Mutating a nanobody against a DUF3850 protein from Runella

The target is a DUF3850 domain-containing protein from Runella, and the sequence used here may be a single domain of it.

Target sequence: MTHILKTEPLYFWAIWNRNKLFEARKDDRNFQVGDTLHLVEYSSVLQSYSKFYITAEISFKLEGERFGIKKGFCILSLKNLQNHEHTEREVSAIPQNRGIETL

Starting nanobody (VHH): EVQLVESGGGLVQAGGSLRLSCAASGFTLSTAVTYWYRQAPGKEREWVAAITPAGSTNYADSVKGRFTISRDNSKNTVYLQMNSLKPEDTAVYYCNVHTLVGGGRFAAYWGQGTQVTVSS

Backbone model:
Amino acid sequence: MTHILKTEPLYFWAIWNRNKLFEARKDDRNFQVGDTLHLVEYSSVLQSYSKFYITAEISFKLEGERFGIKKGFCILSLKNLQNHEHTEREVSAIPQNRGIETL
Amino acid sequence: EVQLVESGGGLVQAGGSLRLSCAASGFTLSTAVTYWYRQAPGKEREWVAAITPAGSTNYADSVKGRFTISRDNSKNTVYLQMNSLKPEDTAVYYCNVHTLVGGGRFAAYWGQGTQVTVSS
Repeated sequence: MTHILKTEPLYFWAIWNRNKLFEARKDDRNFQVGDTLHLVEYSSVLQSYSKFYITAEISFKLEGERFGIKKGFCILSLKNLQNHEHTEREVSAIPQNRGIETL
Repeated sequence: EVQLVESGGGLVQAGGSLRLSCAASGFTLSTAVTYWYRQAPGKEREWVAAITPAGSTNYADSVKGRFTISRDNSKNTVYLQMNSLKPEDTAVYYCNVHTLVGGGRFAAYWGQGTQVTVSS
């Protein structure tokens, strides 16, 4: 049971550095304790992936309707986190950034 | 208005040092993730380094031990100290920032870039 999740840069690096050890997600995949997460760095603003991802195991699931958490959402505690980079060869298999835009 | 302005690029001989600056206006870098990227002519953009709001730093293997990313919150500026420069480091260097803005929305900004040229 492996789930691939797009993770925004701000949250991704917080998890990468172990400052954040949870995910708040819509429970649209029936997440279960013991499942594996592949957290891939993805910017929704730039619509681009990076070469970085994190693997983790769900250690606890807090279901919604409590503590201000909306029904149909959940909080997933993470354990056994490992940080990964794709090699240059593996990076070519990830969707390419469509370009660098100056804002 | 939001702006990111890179500076500090130039021509330097191999083995030399440069310090790049990325100064932000219109938003605060202390609550953002800031990256340095570089792009050599004819090559794809390459991630170089990152600094988080908490001050944690991460580096590409090709620059680890030679480059240091840092942030001065009082000046709202991120730096890239580049030591032991090699001709392979020749590129346009860009800062790239990811942050939250009002209403919990994500924002991303790029600077215009600064040229670094390392001669042998």

The site is built around the target's helical residues P9, L10, Y11, W13, W16 and N17. Strands contribute E41, S43, F52 and E85, and loops add E8, V45, L46 and K51, so exposed aromatic and aliphatic side chains lie beside polar and charged ones. Residues are numbered sequentially along each chain, not by an antibody scheme. Every structure and every effect on binding described here is computed, and none has been measured.

The starting nanobody reaches the site with V33 and Y35 in CDR1, A50, P53, S56 and N58 in CDR2, H98, L100, F106 and A108 in CDR3, and framework residues W47 and W110. Each variant is made from, and compared with, the best design so far, which we call the parent.

The first variant combines V33->T and H98->E, and predicted affinity falls sharply. In the parent, V33 rests against target L10 and W13, and H98 against target P9. The variant cannot be placed reliably on the target. Both mutations add polarity at a nonpolar surface, a plausible cost, though we cannot divide it between them.

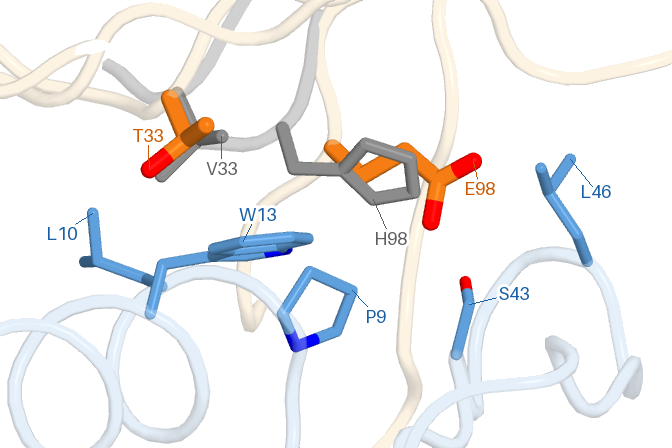
V33->T and H98->E laid onto the parent's pose near target P9, L10 and W13, with old side chains gray, new ones orange and target residues blue. These views use one predicted model apiece and draw its polar contacts as dashes; the text counts only contacts that most of the models share.

V33->L with P53->T is predicted to weaken binding greatly. V33 and CDR2 residue P53 both touch target L10 in the parent, and no dependable complex emerges after the change. Leucine may fit poorly where valine sat, or threonine may alter a loop that proline held in shape.

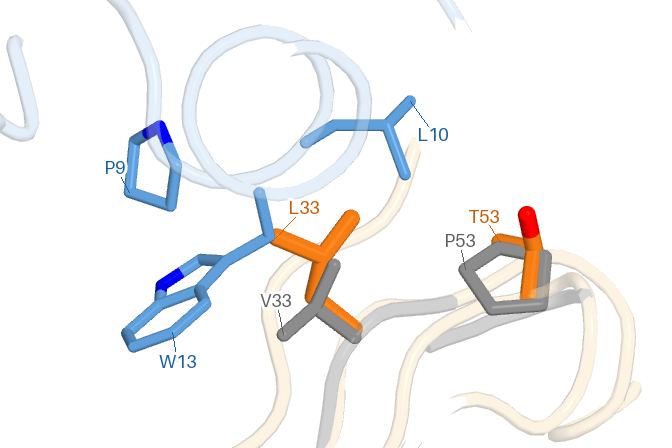
V33->L and P53->T laid onto the parent's pose, with target P9, L10 and W13.

With H98->F alone, predicted affinity drops steeply. The histidine lies against target P9, whereas the phenylalanine variant has no trustworthy placement. Another flat ring is evidently not enough, which suggests that histidine's smaller size or polar nitrogens matter here.

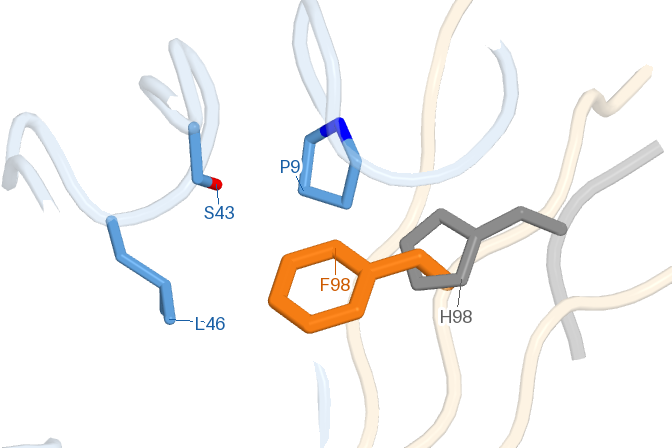
H98->F beside target P9, S43 and L46.

The CDR3 pair A107->S and Y109->Q is predicted to weaken binding severely. A107 only grazes target V45 and Y109 makes no lasting contact, yet the variant's binding mode becomes uncertain. The contacts do not explain this, although an effect on the loop's shape is possible.

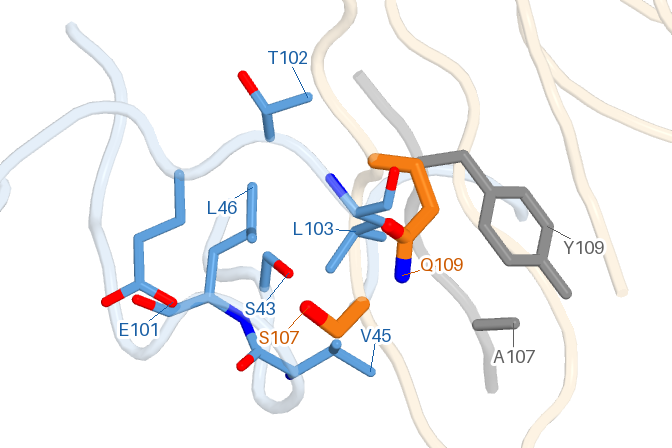
A107->S and Y109->Q laid onto the parent's pose, with target residues including S43, V45 and L46.

In CDR2, S56->N with N58->T raises predicted affinity. N56 lies against target N17 as the serine did. T58 keeps the contact with target W13 but gives up the asparagine's hydrogen bonds to target W16 and N17, while binder V33 gains a contact with target P9. Those hydrogen bonds appear dispensable, perhaps because exposed polar groups bond about as well to water. This variant becomes the parent.

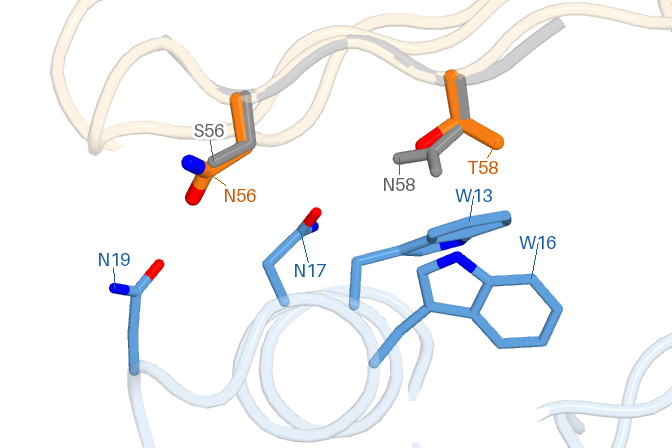
S56->N and N58->T with target W13, W16, N17 and N19.

Next come A50->L and T58->K, which are predicted to strengthen binding. A50 has no persistent contact in this parent, but leucine reaches target W13. Where threonine touched only W13, K58 runs along target W13, W16 and F52 and forms a salt bridge with target E85. Lysine seems well suited, offering a hydrocarbon stem to the rings and a charged tip to the acid, though the two mutations share the credit. Binder W47 and T52 also gain contacts with target K51 and W13 respectively, while V33 leaves target P9 and Y35 stops packing against target W13. Both mutations are carried forward.

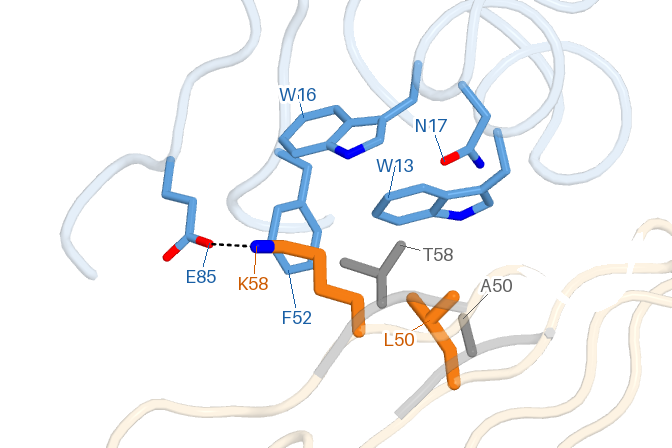
A50->L and T58->K with target W13, W16, F52 and E85.

Predicted affinity falls a long way with K58->Y and N96->A, and the variant finds no convincing position on the target. Tyrosine cannot reproduce the lysine's salt bridge to target E85, and its ring may crowd the neighbouring aromatics. N96, in CDR3, only brushes target L46, but its removal could also contribute.

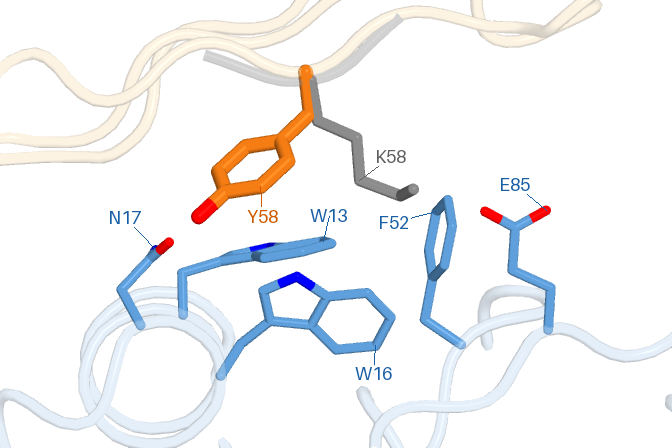
K58->Y laid onto the parent's pose, with target W13, W16, F52 and E85.

A54->G removes a single methyl group from CDR2 and is predicted to weaken binding markedly. The alanine makes a glancing contact with target N19, which glycine lacks. Binder P53 loses target L10 and K58 stops packing against target W13, while L50 and F106 pick up target F52 and L10 respectively. So small a direct contact hardly explains the result, and glycine may instead make the loop too flexible.

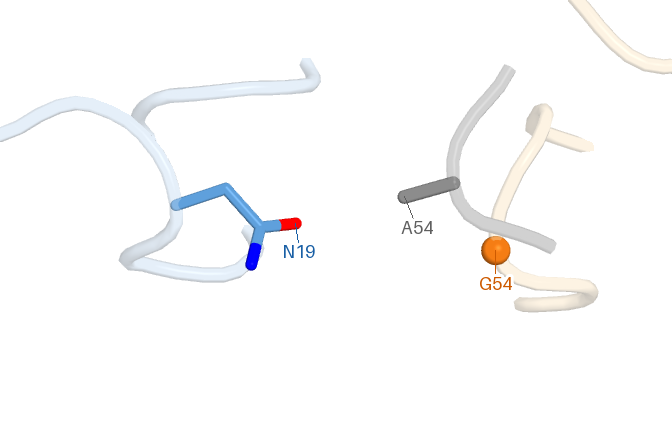
A54->G beside target N19.

When Y35->M is paired with A108->L, predicted affinity falls heavily. Y35 hydrogen bonds to target W13 and E41, and A108 sits against target V45 and L46. The variant adopts a different pose, with M35 touching target V45 and L108 holding no regular contact. Losing a hydrogen-bond donor, adding bulk at a close contact, or both could displace the nanobody.

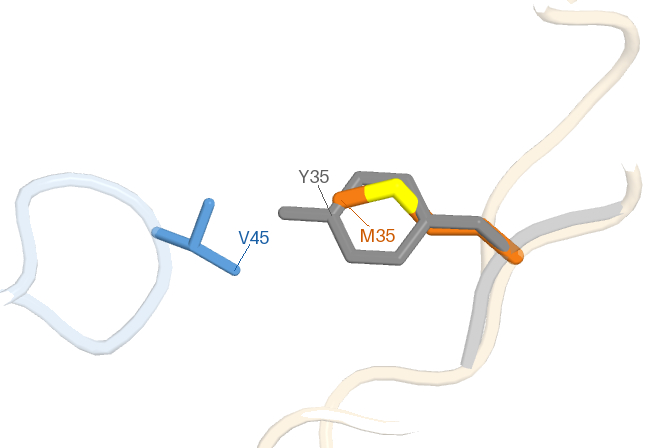
Y35->M and target V45, with the parent laid onto the new pose.

K58->V with H98->F is also predicted to weaken binding substantially. Valine retains only target W13, giving up W16, F52 and the E85 salt bridge. F98 spreads over target E8, P9, L10 and S43, where histidine touched P9 and L46. The pose shifts, with binder F106 gaining target L10 and W110 losing target L46. The phenylalanine's broader contact does not rescue this combination.

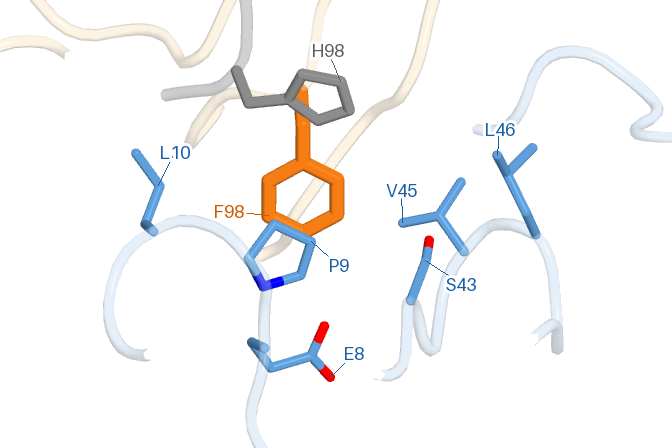
H98->F with target E8, P9, L10, S43, V45 and L46.

K58->S with L100->R leaves predicted affinity essentially unchanged. Serine loses the lysine's contacts, salt bridge included. R100 abandons the leucine's partner, target L10, to lie against target L46 and hydrogen bond to its backbone. The whole pose is different, so this looks like an alternative way of binding and says little about the value of K58 in the original one. The parent stays as it is.

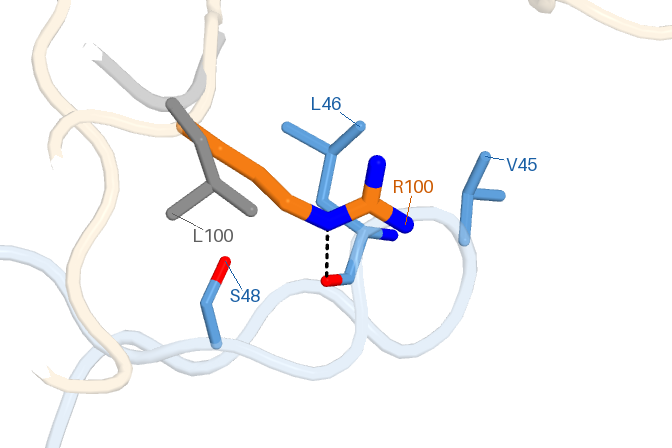
L100->R with target V45, L46 and S48, the parent laid onto the new pose.

With Y35->R alone, predicted affinity rises. The tyrosine's hydrogen bonds to target W13 and E41 give way to a salt bridge with E41, and a positive guanidinium is plausibly a better partner for that carboxylate than a neutral hydroxyl. Binder H98 gains a hydrogen bond to target S43, V33 regains target P9 and L50 reaches target F52, while P53 and N56 lose their packing against target L10 and N17 respectively. R35 joins the parent.

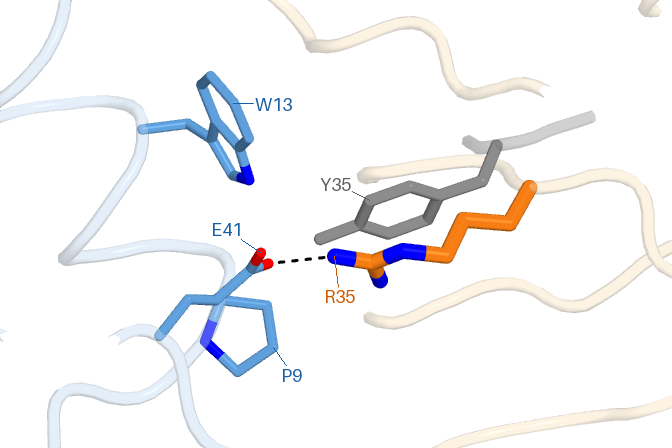
Y35->R with target P9, W13 and E41.

H98->V together with T99->Y lowers predicted affinity considerably. H98 now touches target P9, S43 and L46 and hydrogen bonds to S43, whereas valine reaches only target V45 and L46. T99 skims target L10, and the tyrosine finds no stable partner. The pose shifts and the bridge from binder K58 to target E85 breaks. Binder D61 pairs with target K51 instead, but binder K64 comes close to that same positive charge, probably offsetting the gain.

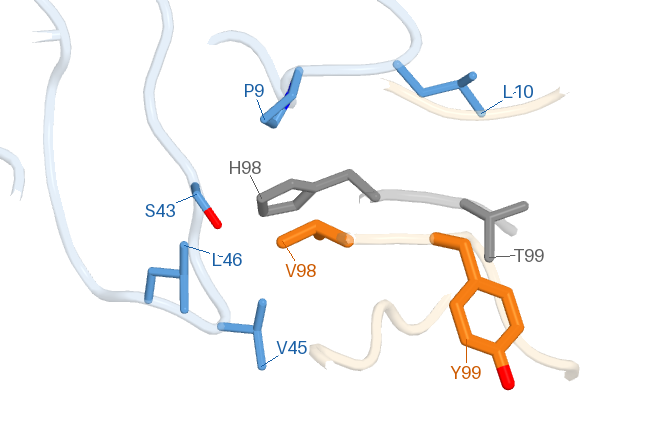
H98->V and T99->Y with target P9, L10, S43, V45 and L46.

L50->A with A54->G is predicted to weaken binding greatly, and the complex is no longer well defined. Alanine is too short to replace the leucine's contacts with target W13 and F52, while A54 makes only a marginal contact with target N17. Because A54->G was already costly alone, we cannot assign the loss to position 50.

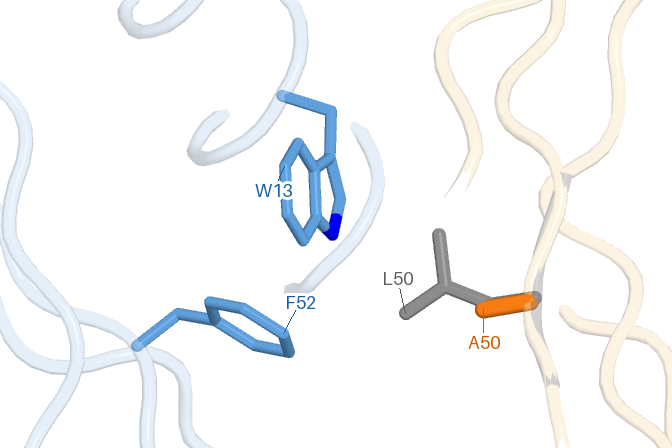
L50->A laid onto the parent's pose, with target W13 and F52.

Introducing R35->Y and K58->F sends predicted affinity far down. Y35 touches target P9 and restores the hydrogen bonds to W13 and E41, and F58 nestles among target W13, W16 and F52. However, the salt bridges to target E41 and E85 are both gone. The pose shifts, and binder V33 and H98 lose their packing against target P9 and S43 respectively. Aromatic contact apparently does not repay the lost charge pairs.

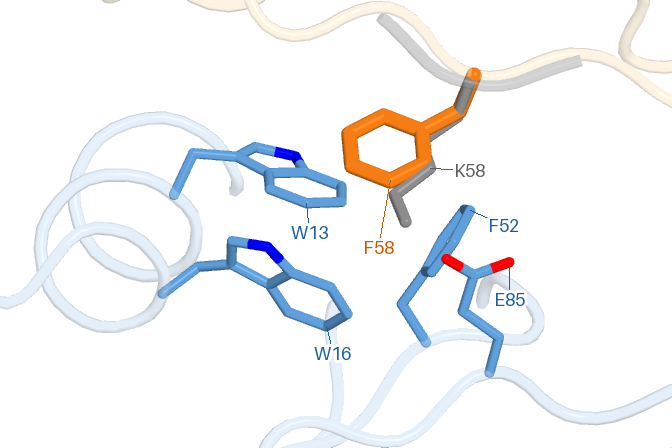
K58->F with target W13, W16, F52 and E85.

V33->T, this time alone, brings a large fall in predicted affinity. Valine touches target P9, L10 and W13, but threonine keeps only W13. Binder A108 also loses target L46, and binder D61 and K64 again approach target K51, one attracted and the other repelled. Since the two side chains are nearly the same shape, the likely problem is a hydroxyl replacing a methyl in a hydrophobic spot.

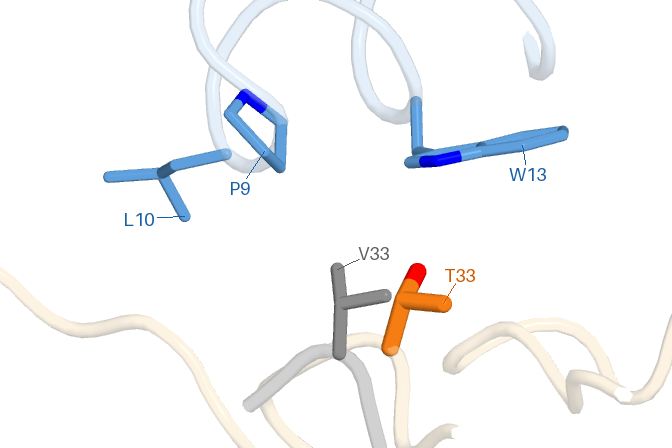
V33->T with target P9, L10 and W13.

R35->K keeps the positive charge and is predicted to weaken binding drastically. Arginine forms the salt bridge to target E41, while the lysine variant cannot be positioned with any certainty. Charge alone therefore seems insufficient, and arginine's longer reach and broad, planar hydrogen-bonding group may be what this position needs.

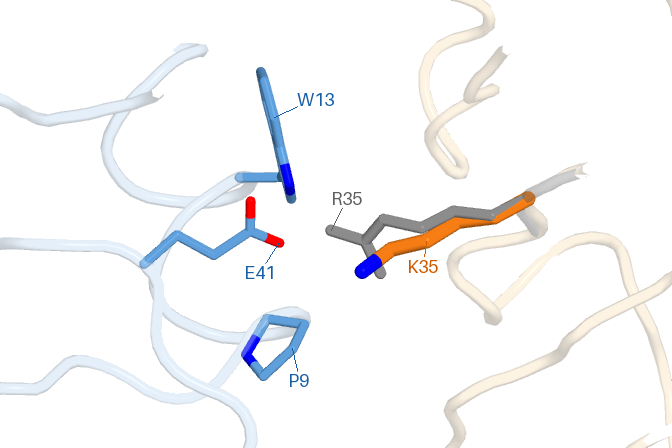
R35->K laid onto the parent's pose, with target P9, W13 and E41.

The best design is the parent established by Y35->R. It differs from the start by Y35->R, A50->L, S56->N and N58->K, its predicted affinity is much higher, and its interface is modelled with confidence.

Final nanobody: EVQLVESGGGLVQAGGSLRLSCAASGFTLSTAVTRWYRQAPGKEREWVALITPAGNTKYADSVKGRFTISRDNSKNTVYLQMNSLKPEDTAVYYCNVHTLVGGGRFAAYWGQGTQVTVSS

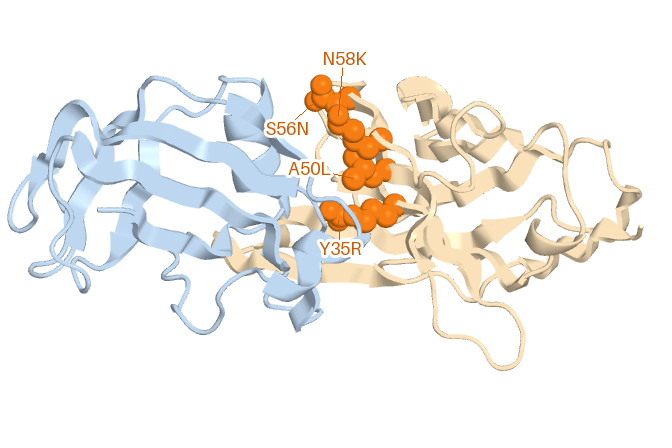
The whole final complex, with the target pale blue, the nanobody pale orange and side chains that differ from the start as orange spheres.

The predictions favor a binder that covers this target's hydrophobic surface and pairs with its acids E41 and E85. Binder position 35 does best with arginine facing target E41, and position 58 with lysine lying along target W16 and F52 to reach E85. Position 33 favors a small, nonpolar valine against target P9, L10 and W13, and position 98 favors histidine, which both packs and hydrogen bonds to target S43. Leucine at 50 covers target W13 and F52, and asparagine at 56 hydrogen bonds to target N17, although neither was tested alone.

Around these, binder W47 lies against target K51 and F52, T52 against target W13, L100 against target L10, and F106 against target E8, L10 and Y11. Binder A108 meets target V45 and L46, with W110 also touching L46. The predictions argue against threonine at 33, lysine at 35, glycine at 54 and phenylalanine at 98, each costly by itself. Aromatics at 58 and other replacements at 98 also fare poorly, though only tried in combination. They also favor caution with CDR residues that scarcely contact the target, since these may hold the loops in shape.